# Shaping a minibinder against Methanobrevibacter Cas2

We began with a helical minibinder of 66 residues, resting on the strands and neighboring loops of its target, the CRISPR-associated endoribonuclease Cas2 from Methanobrevibacter. All structures and outcomes here were computed, and none was measured in an experiment.

Target sequence: MLTFVSYDISNNKTRTDLIKLLKHFGMHRIQKSLFSGDLDLSERMDLEGEFESYLSSEHDSIILFPMCENCKESIDITADTEINLPEDREFKII

Starting binder sequence: SRRLLRIFAREIREGIEDGLDPEDIRLFLAAAAHSLSQRFGRDPEFRRLVRELRREVNAYARRNAQ

Backbone model:
């Protein structure tokens, strides 16, 4: 499943270590603080479990954005329709 | 809480500025907007931001198709 990770990490060493982690999971940088990769569910859960240890400041963030099948079929899905809030759906913000 | 919206907009706009493949930007816009809709739903600022970013990405894609 196509997955994006966006981060904002102030500490240089921590940021470098996070980059190594993302590359270890087969992700590649598409821009300064944004990585893309194909992760299965197990890989995504493992990666998400690692993120907490890289947050050293209250302003640090790591955000994972999974591409769902509906998103692949309709790039404009959020812009064209009233947004439903399925209470059982989540994305990870750390 | 509005930090998520700033990050979302920043990643899109930096991608355009840096010349990222329009298809990569479209895919990220779709994934991020969907994920953020679960938190922000009908928030007028969120809805307005998504419309703005869609227009910016579409304009960028048109420039790169010609």

The binder's first helix supplied most of the polar contacts: Arg10 paired with target Asp8, and Glu11 hydrogen-bonded to target Ser6 and Gln31. Its second helix laid Leu27, Phe28, Ala31 and Ala32 across a hydrophobic target patch around Phe4, Phe65 and Met67. This design was our first baseline, meaning the best so far, from which each candidate was made and against which it was judged.

## 1. Arg26 to Leu

Changing binder Arg26 to Leu was predicted to impair binding severely. This second-helix arginine had no stable target contact, and the candidate could not be placed reliably, so the contacts left the loss unexplained.

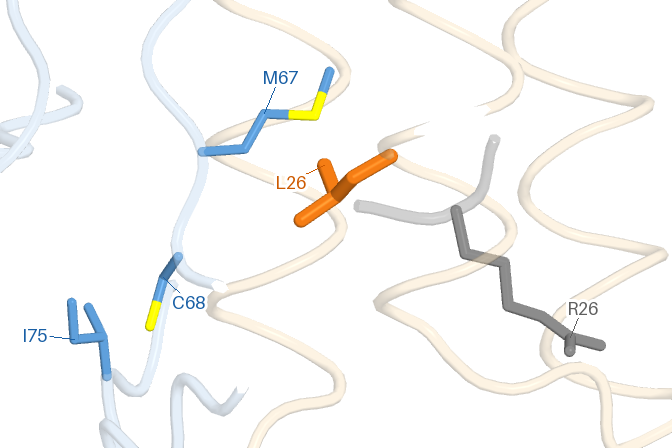
Arg26 to Leu near target Met67, Cys68 and Ile75, with the old side chain gray, the new one orange and target residues blue. Dashes in these pictures mark polar contacts in a single prediction; some don't hold up in repeat predictions, and the text doesn't count them.

## 2. Phe28 to Tyr and Ala30 to Ser

With Phe28 changed to Tyr and Ala30 to Ser, the binder was predicted to bind worse. Tyrosine kept the ring's contacts with target Phe4, Leu34 and Phe65, but serine lost alanine's packing against target Ile75, and the binder shifted. Either new hydroxyl may have been a poor match for this hydrophobic surface.

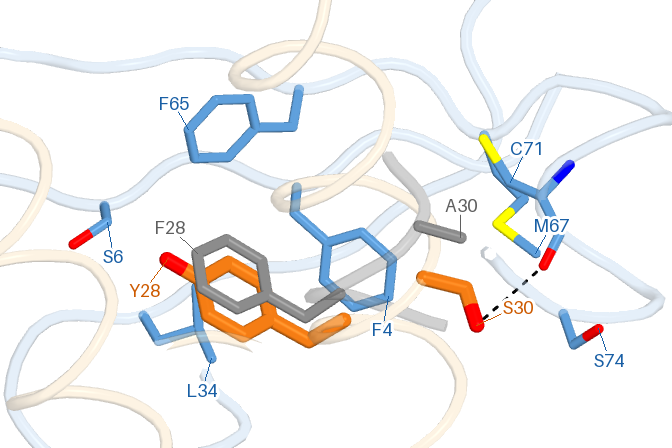
Phe28 to Tyr and Ala30 to Ser, with target Phe4, Leu34, Phe65 and Met67.

## 3. Gly15 to Thr and Leu36 to Gly

Together, Gly15 to Thr and Leu36 to Gly were computed to be highly unfavorable. The backbone of Gly15 had hydrogen-bonded to target Gln31, while Leu36 had rested against target Phe91. No trustworthy arrangement emerged, so crowding by threonine and loosening of the second helix by glycine remained only possibilities.

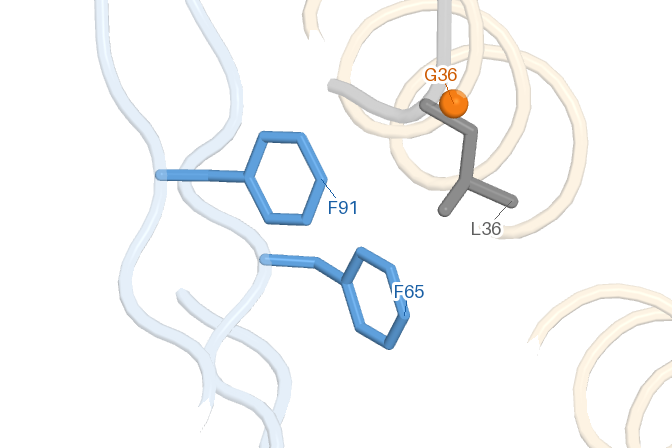
Leu36 to Gly, overlaid on the baseline pose beside target Phe65 and Phe91.

## 4. Ile7 to Tyr and Arg54 to His

Changing Ile7 to Tyr and Arg54 to His was predicted to diminish binding. Tyrosine retained the contact with target Ile63 and added hydrogen bonds to target Ser6 and the backbone of target Tyr7. However, the binder moved, and its third helix lost the salt bridge from Arg54 to target Asp80. Those costs may have outweighed the added bonds.

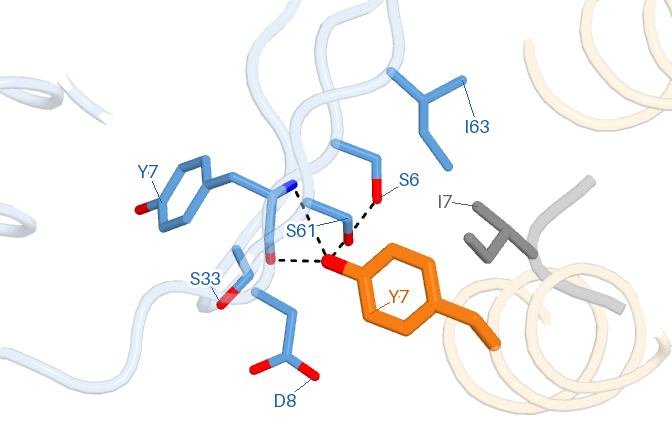
Ile7 to Tyr among target Ser6, Tyr7, Asp8 and Ile63.

## 5. Ala32 to Val and Phe46 to Tyr

The candidate combining Ala32 to Val with Phe46 to Tyr was predicted to bind far worse. Ala32 had sat against target Phe65, whereas Phe46, in the third helix, had no lasting target contact. The new pose was too uncertain to interpret, and either change could have been responsible.

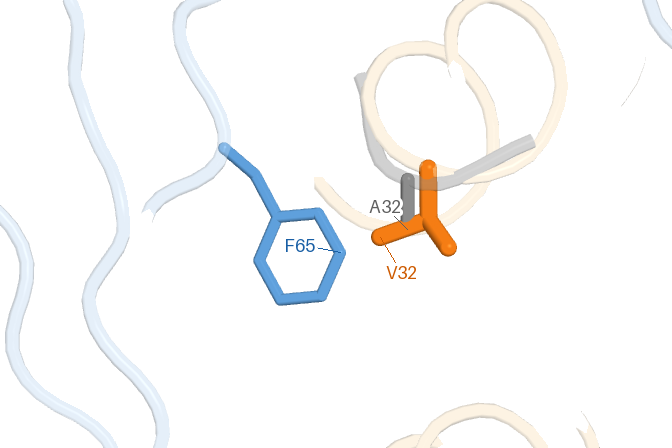
Ala32 to Val beside target Phe65.

## 6. Leu4 to Thr and Phe28 to Val

Leu4 to Thr, paired with Phe28 to Val, was predicted to diminish binding sharply. Leu4 had touched target Ile63 and Ile93, and Phe28 had covered target Phe4, Leu34 and Phe65. Valine may have been too small to replace the ring, but with two changes and no dependable pose, that remained an inference.

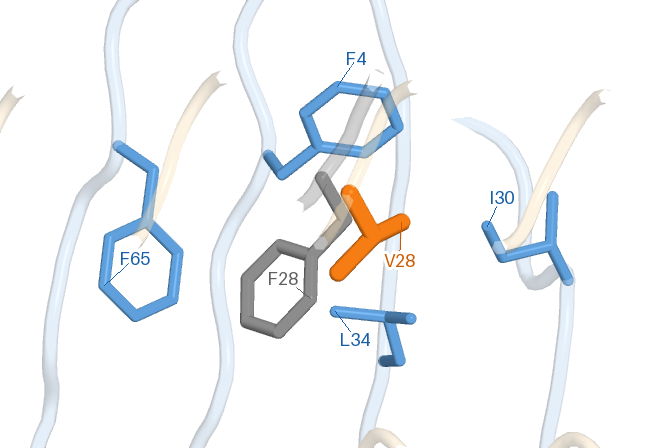
Phe28 to Val with target Phe4, Ile30, Leu34 and Phe65.

## 7. Ala32 to Leu

On its own, Ala32 to Leu was computed to be strongly unfavorable. Alanine had fitted against target Phe65, but with leucine the binder found no convincing placement. This suggested room for little more than a methyl group, consistent with the earlier candidate carrying valine here.

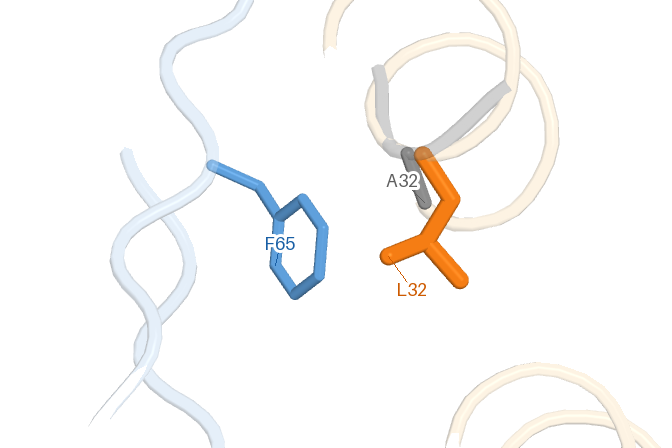
Ala32 to Leu, superimposed on the baseline pose next to target Phe65.

## 8. Leu4 to Pro

Changing Leu4 to Pro was predicted to boost binding greatly. Leucine had packed against target Ile63 and Ile93, while proline only grazed Ile63. The binder repositioned, giving up second-helix contacts with target Phe91 and gaining a hydrogen bond from Arg54 to the backbone of target Ile75.

Proline is often tolerated in a helix's first turn, and its rigidity may have favored the new seating, although the contacts hardly explained so large a gain. This candidate became the baseline.

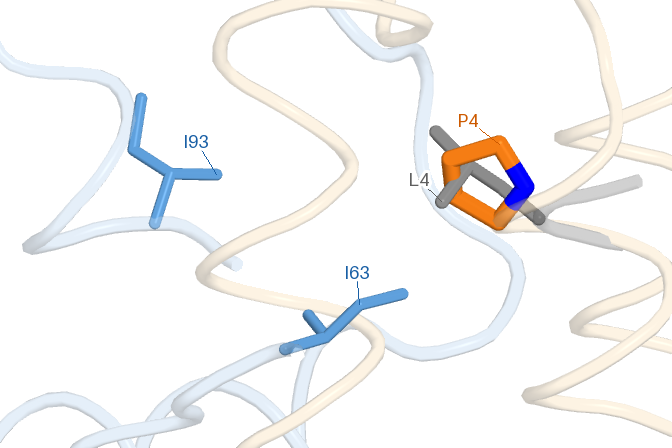
Leu4 to Pro near target Ile63 and Ile93.

## 9. Arg10 to Pro and Leu29 to Phe

Arg10 to Pro and Leu29 to Phe were together predicted to impair binding heavily. The salt bridge to target Asp8 vanished, as did Leu29's faint contact with target Ile75. Binder Ile7 and Glu11 also lost packing, as might happen if a proline this deep in the first helix distorted it.

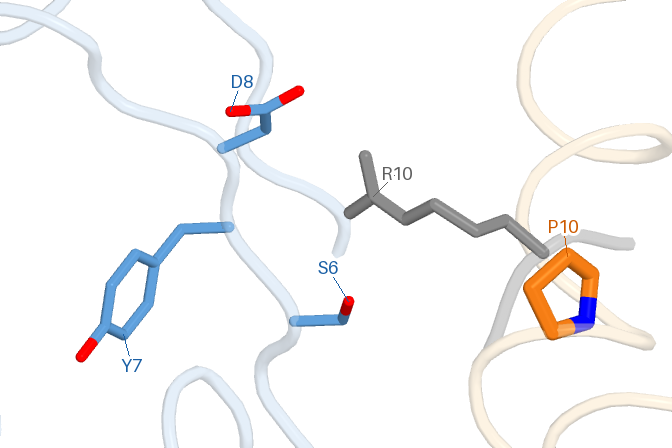
Arg10 to Pro opposite target Ser6, Tyr7 and Asp8.

## 10. His34 to Lys

With His34 changed to Lys, the binder was predicted to bind worse. Histidine had leaned on Cys71 in a target helix, whereas lysine found no consistent partner. Binder Ala31 also lost a contact with target Phe65.

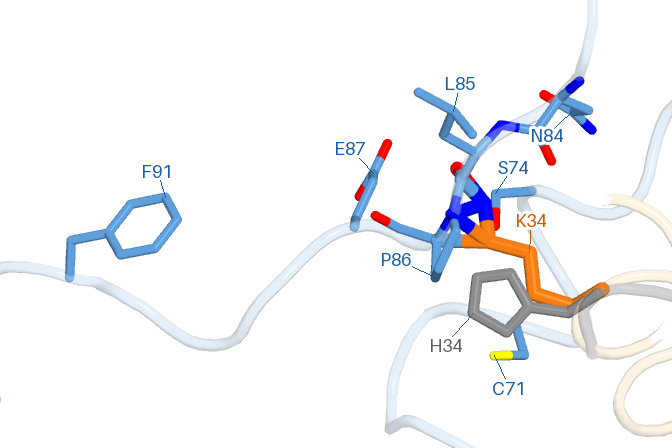
His34 to Lys with target Cys71, Ser74 and Glu87.

## 11. His34 to Ser

His34 to Ser was computed to be roughly neutral. Serine only brushed target Cys71, the binder shifted, and its Ala31 again parted from target Phe65. Histidine's packing therefore seemed dispensable, and lysine's penalty may have come from its length or charge. The baseline kept His34.

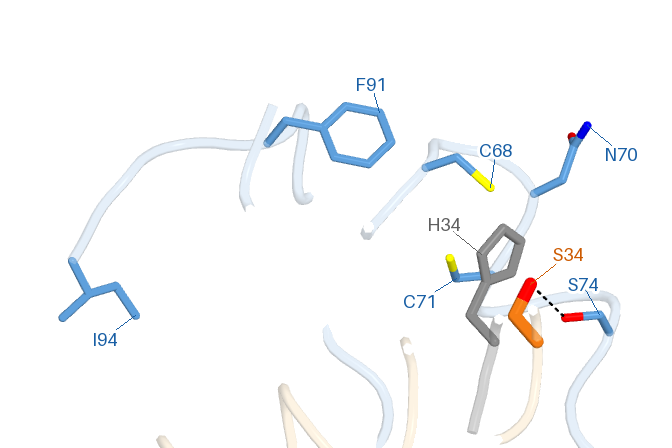
His34 to Ser near target Cys68, Asn70 and Cys71.

## 12. Leu29 to Phe and Asn58 to Arg

Combining Leu29 to Phe with Asn58 to Arg was predicted to improve binding. Where asparagine had lacked a regular partner, arginine reached from the third helix to form a salt bridge with target Asp80. Phe29 made no persistent target contact, while binder Pro4 gained one with target Ile93. The charge pair offered a plausible explanation, but neither change was tested alone. Both entered the baseline.

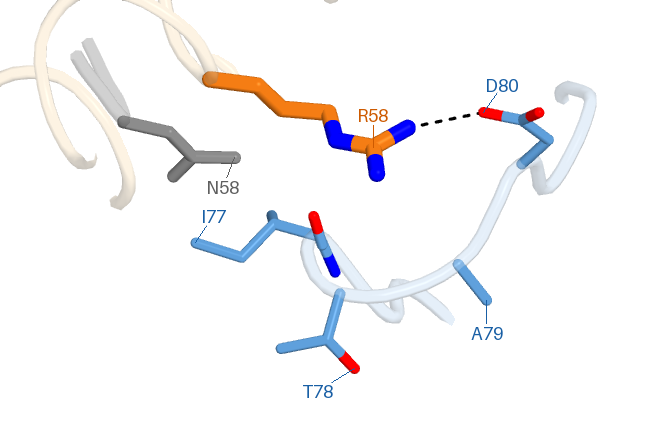
Asn58 to Arg alongside target Ile77, Thr78, Ala79 and Asp80.

## 13. Ala31 to Phe

The Ala31 to Phe candidate was predicted to bind much worse. The ring kept alanine's contacts with target Phe4 and Met67 and also reached target Leu2, but binder Leu27 lost those very partners as the pose changed. The extra bulk appeared to displace a well-seated neighbor.

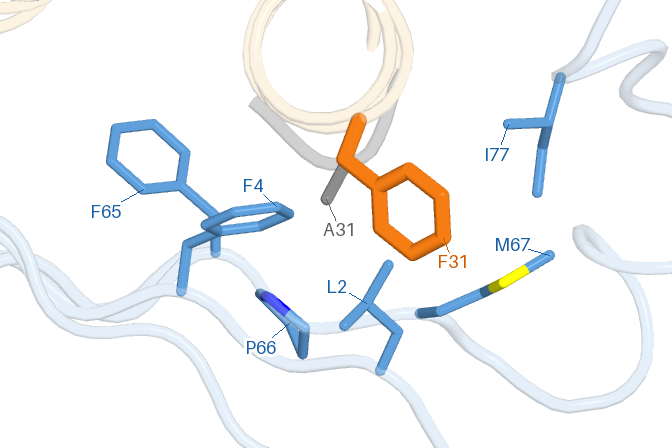
Ala31 to Phe against target Leu2, Phe4 and Met67.

## 14. Arg26 to Glu

Changing Arg26 to Glu was predicted to leave binding about the same. In this baseline, arginine lay against target Ile77; glutamate merely skimmed target Ile75 and was not retained. Positive charge seemed unnecessary here. The site may simply have preferred a polar residue, though leucine had been tried on a different baseline.

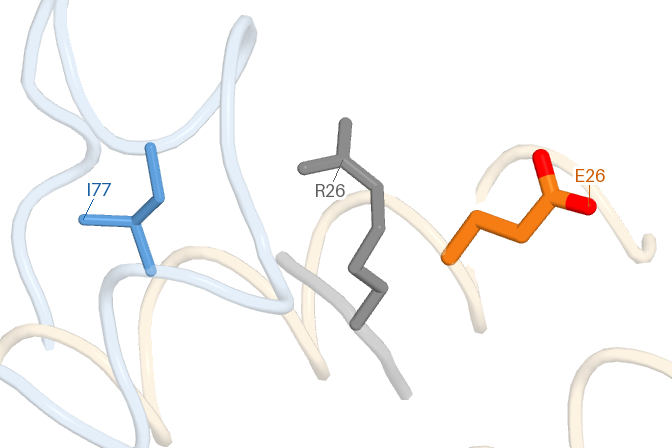
Arg26 to Glu beside target Ile77.

## 15. Arg39 to Leu

Arg39 to Leu made little difference to predicted binding. By now, arginine had only glancing contacts with target Phe91, Lys92 and Ile93, so there was probably little to lose when leucine let them go. The baseline stood.

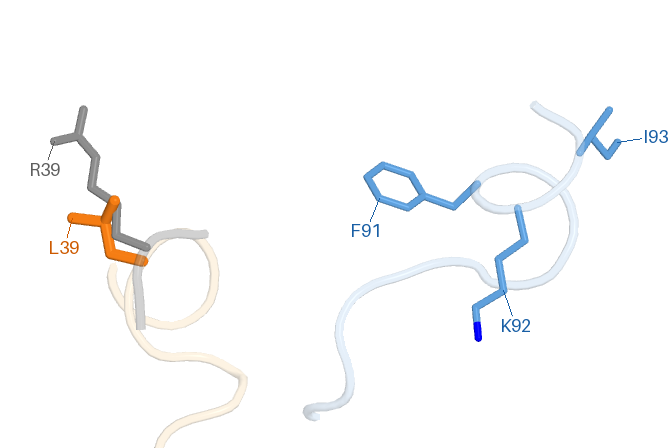
Arg39 to Leu near target Phe91, Lys92 and Ile93.

## 16. Arg3 to Tyr and Ile7 to Leu

The pairing of Arg3 to Tyr with Ile7 to Leu was computed to be unfavorable. Arginine had formed a salt bridge with target Asp8 and a hydrogen bond to the backbone of target His59. Tyrosine instead hydrogen-bonded to target Asp8 and Ser61, while leucine preserved the contact with target Ile63. Losing the charge pair may have mattered, but the second change and a shifted pose prevented a firm assignment.

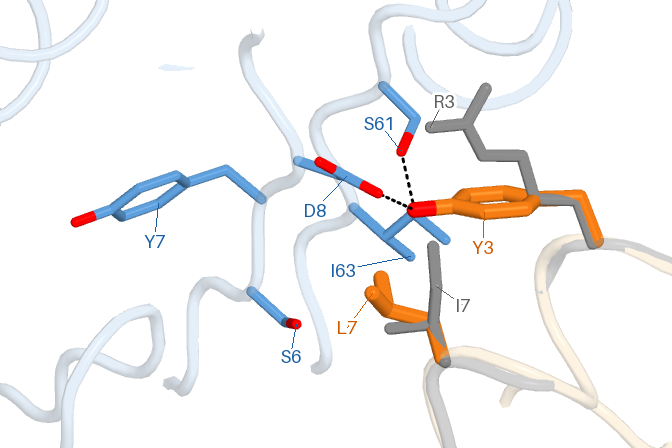
Arg3 to Tyr and Ile7 to Leu near target Asp8, Ser61 and Ile63, with the old binder overlaid on the new pose.

## 17. Gln38 to Glu

Predicted binding was essentially unchanged by Gln38 to Glu. Glutamine had scarcely reached target Arg89 and Glu90, and glutamate formed no lasting salt bridge with that arginine. The change was not carried forward.

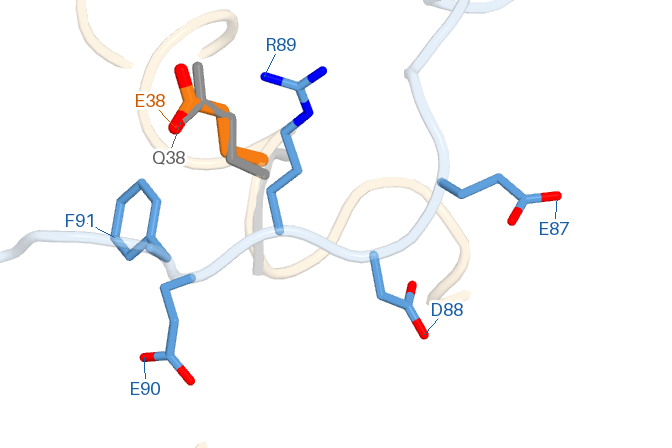
Gln38 to Glu with target Arg89, Glu90 and Phe91.

## 18. Leu20 to Thr

Leu20 to Thr was predicted to improve binding. In the loop between the binder's first two helices, leucine had rested on target Ile30. Threonine instead hydrogen-bonded to target Gln31, which lost its bond to the backbone of binder Gly15, and binder Asp24 took up the contact with Ile30. The loop seemed to benefit from a polar side chain while a neighbor supplied the packing. This change was kept.

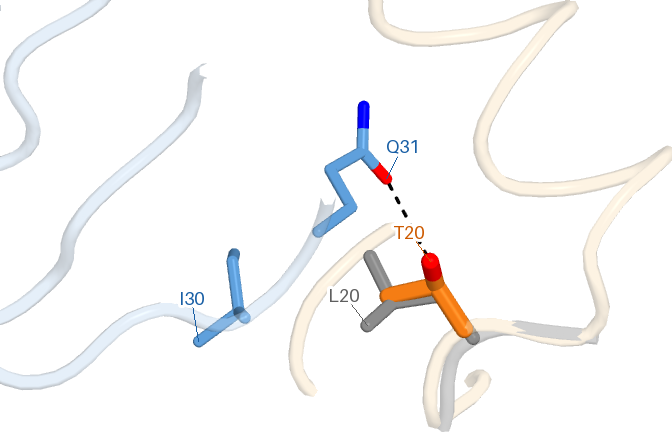
Leu20 to Thr beside target Ile30 and Gln31, with the old binder superimposed on the new pose.

## What the predictions favored

The best design overall carried Leu4 to Pro, Leu20 to Thr, Leu29 to Phe and Asn58 to Arg, and was predicted to bind far better than the start.

Final binder sequence: SRRPLRIFAREIREGIEDGTDPEDIRLFFAAAAHSLSQRFGRDPEFRRLVRELRREVRAYARRNAQ

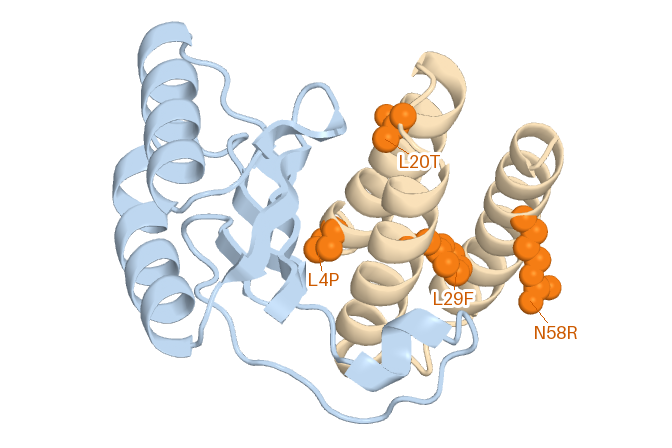
The whole final complex, with the target pale blue, the binder pale orange and side chains differing from the start as orange spheres.

In its confidently modelled interface, binder Pro4 met target Ile63, Lys92 and Ile94, and binder Phe29 met target Ile75. The Arg58 salt bridge did not appear, leaving its contribution uncertain.

At the target's polar region, the predictions favored binder arginines at positions 3 and 10 facing target Asp8, with Glu11 and Thr20 bonding to target Gln31 and proline at position 4. On the hydrophobic surface, they favored binder Ile7, Leu27 and an aromatic Phe28, alongside small alanines at 31 and 32. Binder positions 38 and 39 tolerated the changes tried.

The predictions argued against bulk at binder positions 31 and 32, leucine at 26 and lysine at 34. Paired changes also cautioned, less decisively, against proline deep in the first helix and hydroxyl groups facing the hydrophobic patch.